Minibinder design against 5-oxopent-3-ene-1,2,5-tricarboxylate decarboxylase/2-hydroxyhepta-2,4-diene-1,7-dioate isomerase

The target was 5-oxopent-3-ene-1,2,5-tricarboxylate decarboxylase/2-hydroxyhepta-2,4-diene-1,7-dioate isomerase from Pseudomonadota, possibly a single domain of the protein.

Target sequence: MIVSGTIYGVVLNDADERAALADAFNADPYKAPPQAPVVYIKPRLCATVGGAPVPLPAGESEVTVAATVALLFGRDATAGSEDAALSHVEAACLALDVSLPSASYYRPAIAERCRDGFLPLGHAGDVCLPDEIVTFVDGVEAHRWPLSRLVRSAEKLIAELSSFMTLQAGDLLLIGLPGEAPRARAGQSVRVEAEGFAPIAVSITTEAALAEVA

The site was largely hydrophobic. It comprised a strand at V39 to I41 with its flanking residues, the nearby strand residues T6 and Y8, a loop running from R107 to C114, and a patch at F164 to T166.

Starting binder, 94 residues: GALQAIVARFPDAGMVIYPPEVDPESGARYQDLQILTPSGEKPGPVRILAADPDDPDAEPQLVLYDEDDPPTPEELEGEEPLTLEEALERIERL

Structure prediction before any mutation:
Amino acid sequence: MIVSGTIYGVVLNDADERAALADAFNADPYKAPPQAPVVYIKPRLCATVGGAPVPLPAGESEVTVAATVALLFGRDATAGSEDAALSHVEAACLALDVSLPSASYYRPAIAERCRDGFLPLGHAGDVCLPDEIVTFVDGVEAHRWPLSRLVRSAEKLIAELSSFMTLQAGDLLLIGLPGEAPRARAGQSVRVEAEGFAPIAVSITTEAALAEVA
Amino acid sequence: GALQAIVARFPDAGMVIYPPEVDPESGARYQDLQILTPSGEKPGPVRILAADPDDPDAEPQLVLYDEDDPPTPEELEGEEPLTLEEALERIERL
């Protein structure tokens, strides 16, 4: 799949994560839980297909690998046109939203997320949402995310985001990130599986090792 | 709108887009975002100030600032608002 549009994701769309952070929401500097979605954009160069390795930058020991579903829009969704949110979506795939570890949950760390190769995508298929997504590190189950944990459904996300921005044909929307996503180190393999979806399989590879092959 | 123009102008940038807000003291409608360019230059946060809906000639104004956190109203009083195109040109030069 080639992403021709903008890649959007949302933070704090996992109910268990929001519950675990409840005290932080009510303390300085935040004072209250966020009332509407905070959106992040990953540059299109983050996206990879076909098992291309995830590059680990020099000086970093690990990445966070957060598996989710990506929705590819086939036609524009705009403010005031919230009749059938998923009717604007033409395909879905698994996505692995990779980041360098960060302490901030309220202000997503742009530099830690916006690196080439930090969004492996599975092959696109029919629009659907799985019951759960399972992530394996070196063949061992490391994380299991039931989509019942989503605070905002995919339909709700599309409706809310399209009330203040246009989700255009060709755009990709990541529907949320699991709390407590697993970590992976250089040399490890990561596999993501969900019923009805083509899997993701990638390795975490240092930039130095990638430069030797190139 | 102004948000869409910024997103379209910087297709290779990472961003964070905060929800639209209303300042409880002034009633001003605004929306904040952060931009990271592929060159590694990170322009400061951008605040989009919504145009007055009662003025048919009004356009959105933008404020660029060089802080990690959104500014308070007092911090904004000294900043000169820009038109959309002025802000886009200034961000591109960074």

The binder's first strand paired with the target strand through M15 and I17, while its first helix presented Q4 and V7. All structures and binding outcomes here were computed, not measured. Each variant was made from the best design up to that point, called the working design, and compared with it.

1. I17A+Y18G+P19A changed the end of the binder's first strand and the following loop. I17 had paired its backbone with target V39 and touched V39 and I41, Y18 had rested on V38, and P19 had covered A36 to V38. Relative to the working design, predicted binding deteriorated sharply. The binder could no longer be placed reliably on the target. Lost hydrophobic surface and a floppier loop were plausible causes, but no single substitution could be blamed.

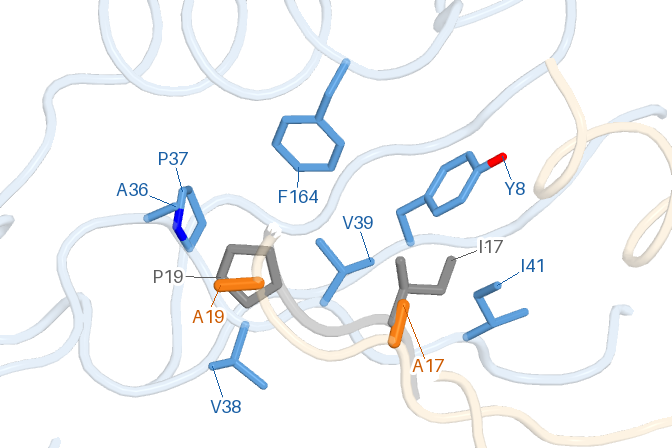
I17A and P19A near target A36 to V39 and I41, with old side chains in gray, new ones in orange and target residues in blue. Here and below, any dashes link polar atoms that lie close in one sampled model; the text counts only contacts that most of the models share.

2. M15V altered a binder strand residue that met target I41 through both backbone hydrogen bonding and its side chain. In this variant, the modelled interaction was weaker than in the working design. V15 kept both kinds of contact, although binder Q4 lost its hydrogen bond to target Q168. The short, branched valine may have covered I41 less well than the longer, flexible methionine.

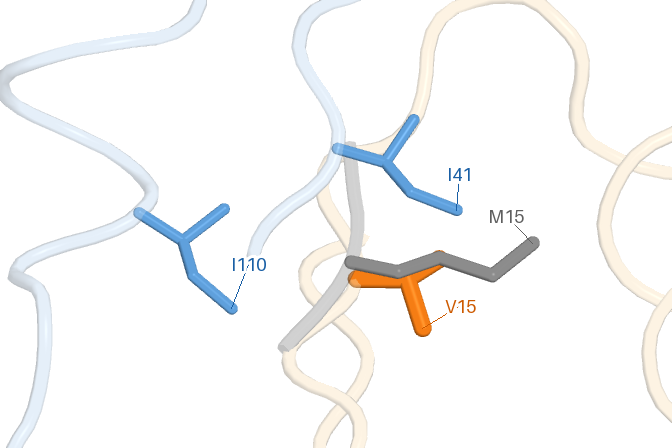
M15V beside target I41 and I110.

3. D12S replaced an acidic residue in a binder loop that only grazed target P43. The variant was predicted to roughly match the working design and was not kept. S12 remained just as peripheral, and elsewhere binder P70 came against target R107. The charge at position 12 seemed to contribute little.

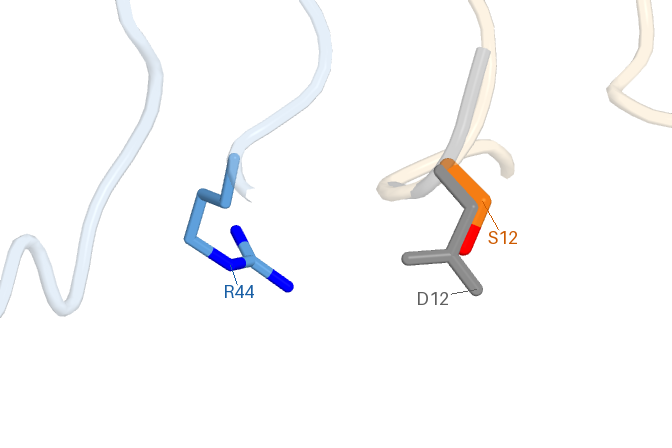
D12S near target R44.

4. Q4R+D12Q+M15E spanned the binder's first helix, a loop and the first strand. Q4 had hydrogen-bonded to target Q168 and the T166 backbone, D12 had lain at the edge of P43, and M15 had engaged I41. With these substitutions in place, computed binding was far weaker than for the working design. No dependable bound arrangement emerged. Placing a carboxylate against hydrophobic I41 could have been costly, though the effect of M15E was not separated from the others.

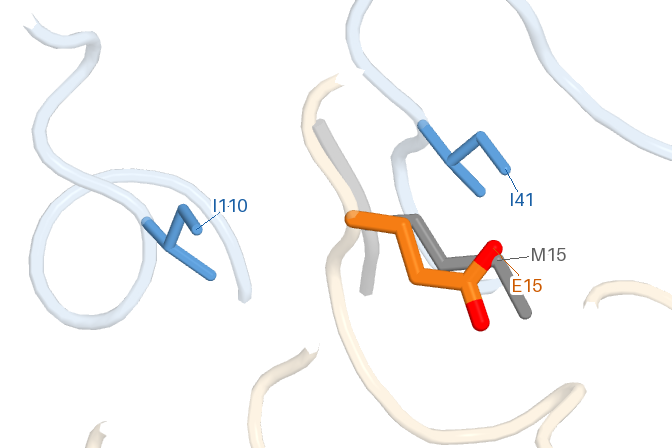
M15E beside target I41 and I110.

5. V7I added a carbon to a side chain in the binder's first helix that touched target T6 and I41. Predicted binding improved, and this variant became the working design. I7 kept the I41 contact and now lay against Y8 in place of T6, probably filling the hydrophobic space more completely. The hydrogen bond from binder Q4 to target Q168 disappeared, which suggested that it was dispensable.

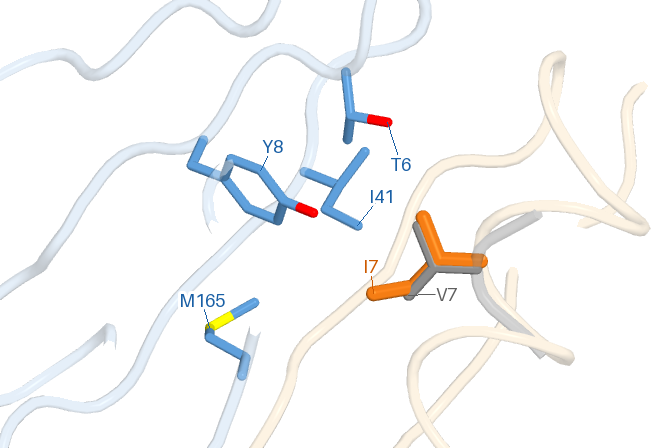
V7I among target T6, Y8, I41 and M165.

6. G14S put a side chain at the start of the binder's first strand, where glycine had only brushed target I41, P43, I110 and C114. The modelled interaction was about as strong as in the working design, so G14 was retained. S14 sat against P43 and C114. There was apparently room for a small side chain, but a hydroxyl had little to offer these mostly nonpolar neighbours.

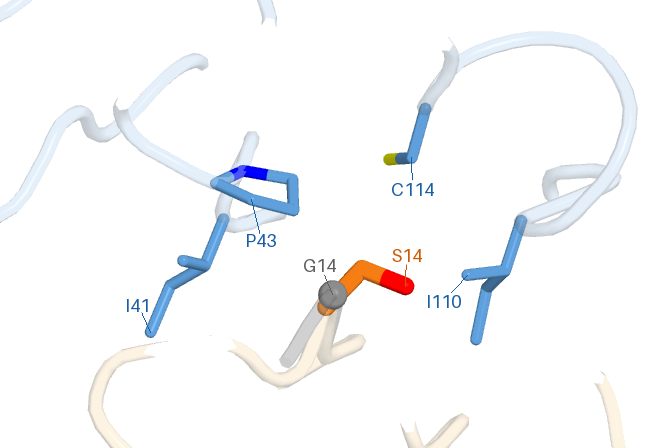
G14S among target I41, P43, I110 and C114.

7. I7F placed an aromatic ring at the binder helix position that contacted target Y8 and I41. The variant was predicted to fall far short of the working design. F7 still touched I41 but had lost Y8. Since phenylalanine is also hydrophobic, the likely problem was shape, with a broad, rigid ring unable to settle where isoleucine had fitted.

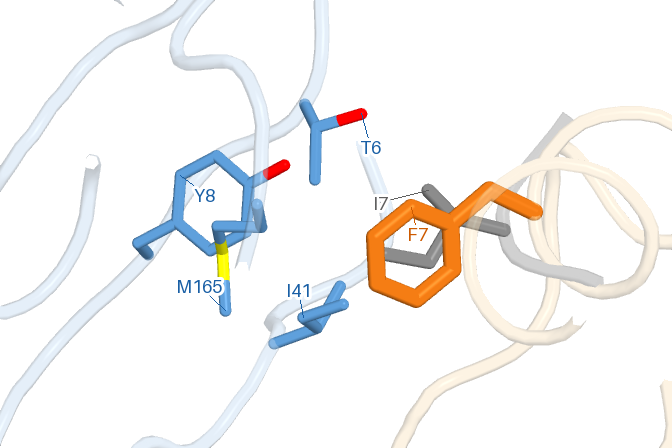
I7F among target T6, Y8, I41 and M165.

8. I7H put a smaller, polar ring in place of the same binder isoleucine, next to target Y8 and I41. Computed binding was much weaker than for the working design. H7 touched and hydrogen-bonded to T6 but left both Y8 and I41, and binder I17 lost its side-chain contact with target V39. The new hydrogen bond evidently did not repay the lost packing. Taken with I7F, this pointed to a need for an aliphatic side chain.

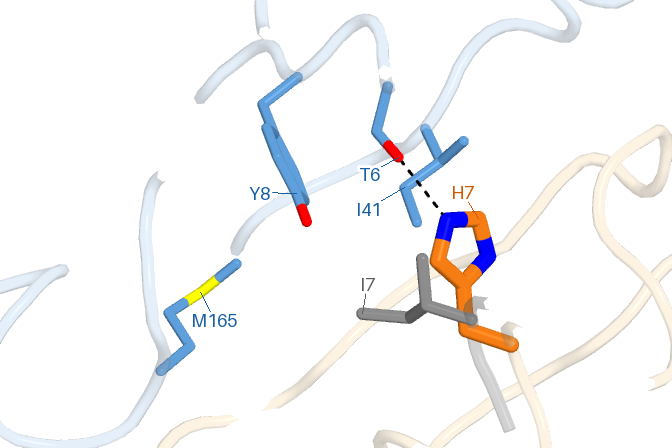
I7H among target T6, Y8, I41 and M165.

9. V16I enlarged a binder strand residue that faced P108 and I110 in the target loop. Predicted binding was essentially unchanged, and the working design kept V16. I16 met the same target residues. Both side chains are branched, hydrophobic and comfortable in a strand, and the extra carbon apparently found nothing further to cover.

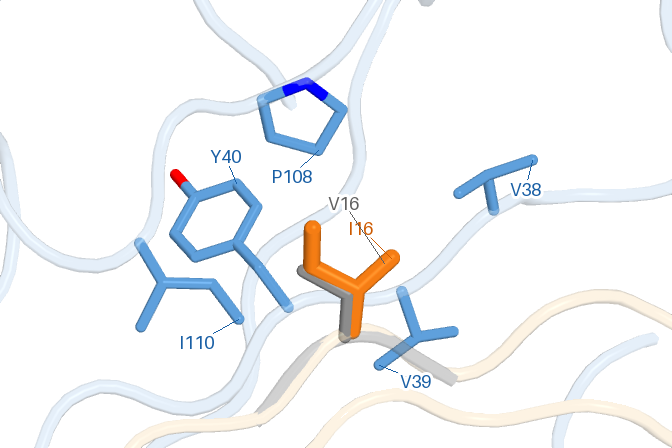
V16I with target P108, I110 and V38 to Y40.

10. P11F replaced a binder loop proline that made only glancing contact with target R44. In this variant, the modelled interaction was weaker than in the working design. F11 did reach T6 and R44, and binder D12 gained a salt bridge to R44, so the contacts did not explain the decline. Proline may have been useful for holding the loop between helix and strand in shape.

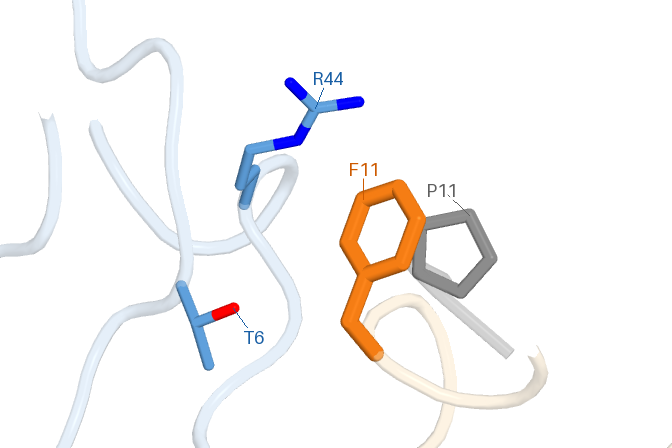
P11F near target T6 and R44.

11. Q4N+P45A+L49Y combined a substitution in the binder's first helix with two in its fourth strand. Q4 had touched target T166 and hydrogen-bonded to its backbone, while P45 and L49 had no consistent target contact. The variant was predicted to outbind the working design and replaced it. N4 kept the T166 interactions and added M165, whereas A45 and Y49 stayed off the interface. Elsewhere, binder L3 met target F164, binder P43 met target I110, and binder D69 met target R107. The shorter amide may have seated the helix more closely, or the strand substitutions may have adjusted the fold; credit belonged to the set.

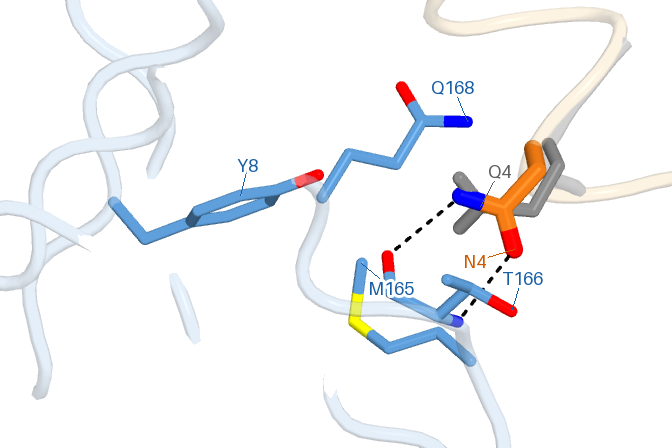
Q4N near target Y8, M165, T166 and Q168.

12. A28K introduced a positive charge in the binder's third strand, at a position with no regular target contact. Computed binding was about the same as for the working design, and A28 stayed. K28 did not engage the target either, which probably accounted for the lack of effect.

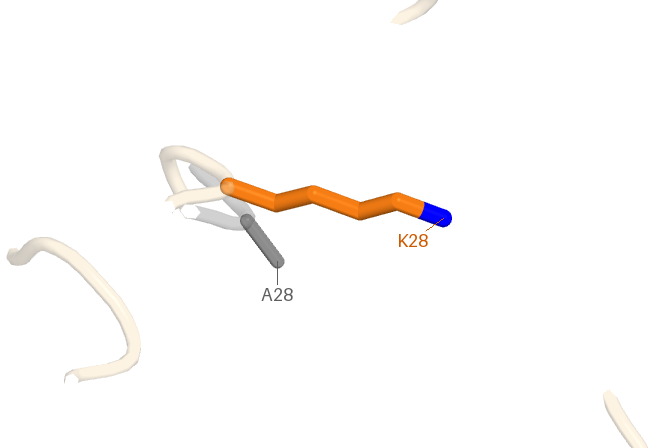
A28K, with no target residue close enough to be drawn.

13. L3F+P11V+D69E altered the binder's first helix and two loops. L3 had lain against target F164 and M165, P11 had skimmed P43 and R44, and D69 had formed a salt bridge with R107. Predicted binding deteriorated severely. F3 kept only F164, V11 touched T6, and E69 met R107 without the salt bridge. Binder I17 and Y18 picked up target F164 and R107 respectively, but binder I17, P20 and L36 came away from target I41, F164 and A111 respectively. This suggested a shift across the interface, which could not be traced to one substitution.

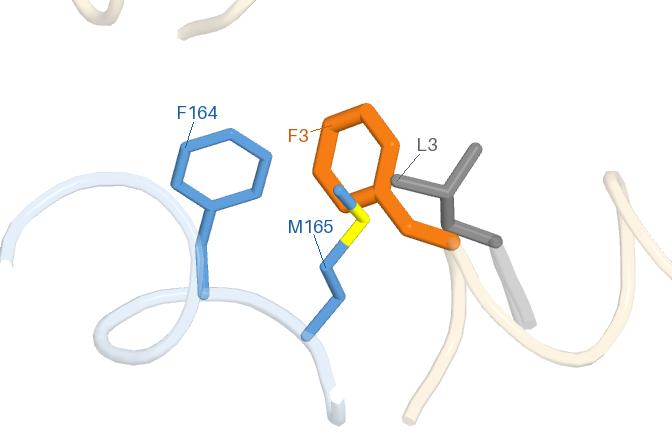
L3F beside target F164 and M165.

14. I17A shortened the binder strand residue that paired with the backbone of target V39 and leaned on V39 and I41. The modelled interaction was about as strong as in the working design, which kept I17. A17 lost the side-chain contacts but preserved the backbone hydrogen bonding, so strand pairing seemed to be the main role here. The collapse in variant 1 therefore probably involved Y18G, P19A or the combination, although the surrounding design had since changed.

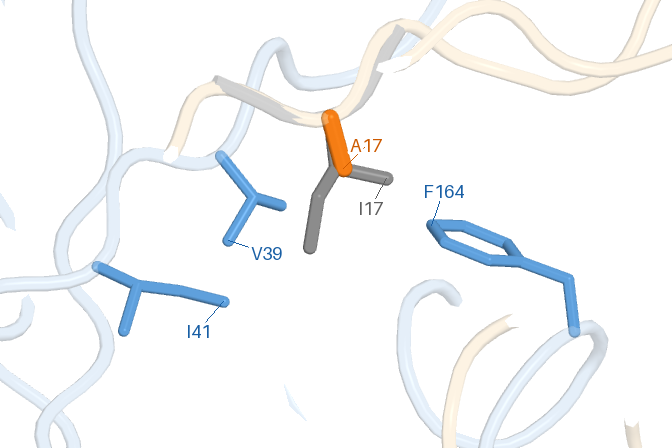
I17A near target V39, I41 and F164.

15. E67P placed proline at a binder loop position with no lasting target contact. The variant was predicted to bind better and became the working design. P67 also stayed clear of the target, and binder D69 lost its contact and salt bridge with target R107. The contacts did not account for the gain, though proline might have stiffened the loop in a favorable shape.

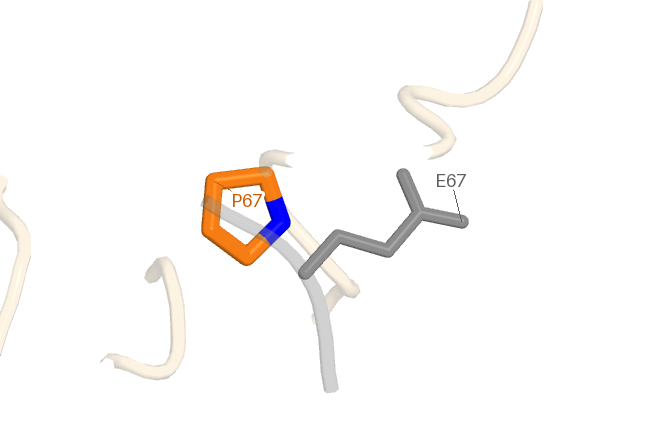
E67P, with no target residue near enough to be shown.

16. L3R introduced a charged side chain into the binder's first helix, where leucine had covered target F164 and M165. Computed binding was weaker than for the working design. R3 touched M165 and hydrogen-bonded to the F164 backbone, and binder D68 gained a salt bridge to target R107. However, binder N4 lost its hydrogen bond to target T166, and binder I7 and Q31 lost target Y8 and F164 respectively. Arginine probably suited this hydrophobic patch poorly and unsettled the helix.

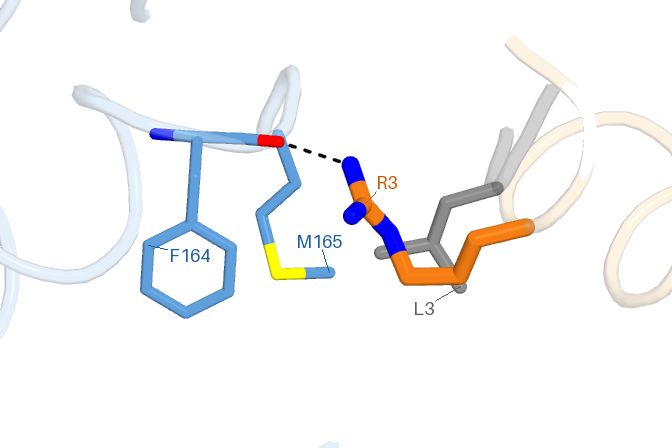
L3R beside target F164 and M165.

17. G14I put a bulky, branched residue at the start of the binder's first strand, where glycine lightly touched target I41, P43, I110 and C114. Predicted binding declined, and G14 was retained. I14 made contact with P43, I110 and C114. Because serine had been tolerated, the likely explanation was that isoleucine crowded a tight space.

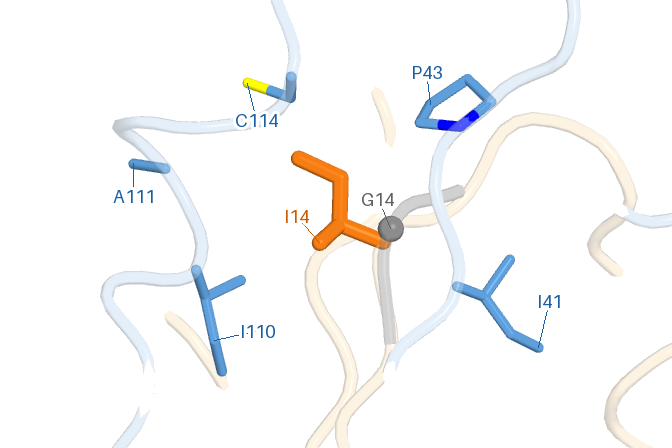
G14I among target I41, P43, I110, A111 and C114.

The best design overall was variant 15, carrying Q4N+V7I+P45A+L49Y+E67P. It was predicted to bind far better than the starting binder, with a confidently modelled interface.

Final sequence: GALNAIIARFPDAGMVIYPPEVDPESGARYQDLQILTPSGEKPGAVRIYAADPDDPDAEPQLVLYDPDDPPTPEELEGEEPLTLEEALERIERL

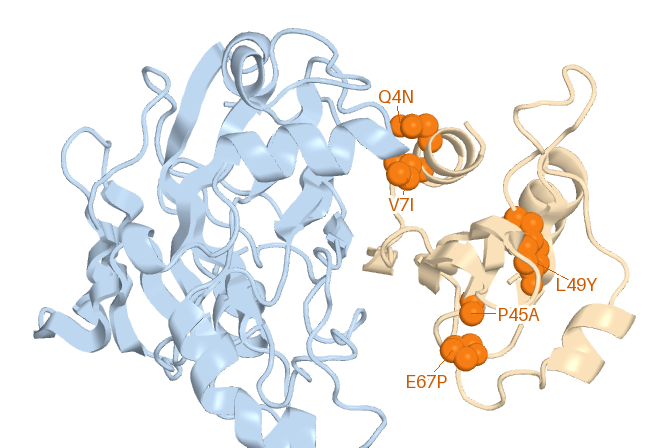
The final complex, with the target in pale blue, the binder in pale orange and side chains that differ from the start as orange spheres.

The predictions favored a binder that paired a strand with target V39 and I41 and surrounded that pairing with well-fitted hydrophobic side chains. On the strand, methionine was preferred to valine at binder position 15, valine or isoleucine served at 16 against target P108 and I110, and position 17 tolerated alanine. Position 14 was best kept small. Binder Y18, P19 and P20 met target V38, A36 and F164, while binder Q31 touched target F164 and binder L36 and P43 touched target I110, though none was tested alone.

On the helix, the predictions favored isoleucine at binder position 7 against target T6, Y8 and I41, and leucine at 3 against F164 and M165. An amide at 4 reached the T166 backbone, with asparagine favored as part of a set. Proline was preferred at binder loop positions 11 and 67. The substitutions to avoid were rings at 7, arginine at 3, bulk at 14, valine at 15, phenylalanine at 11 and stripping 17 to 19 together, with charge at 15 also suspect. New hydrogen bonds or salt bridges to target T6, R44 or R107 were no guarantee of better predicted binding.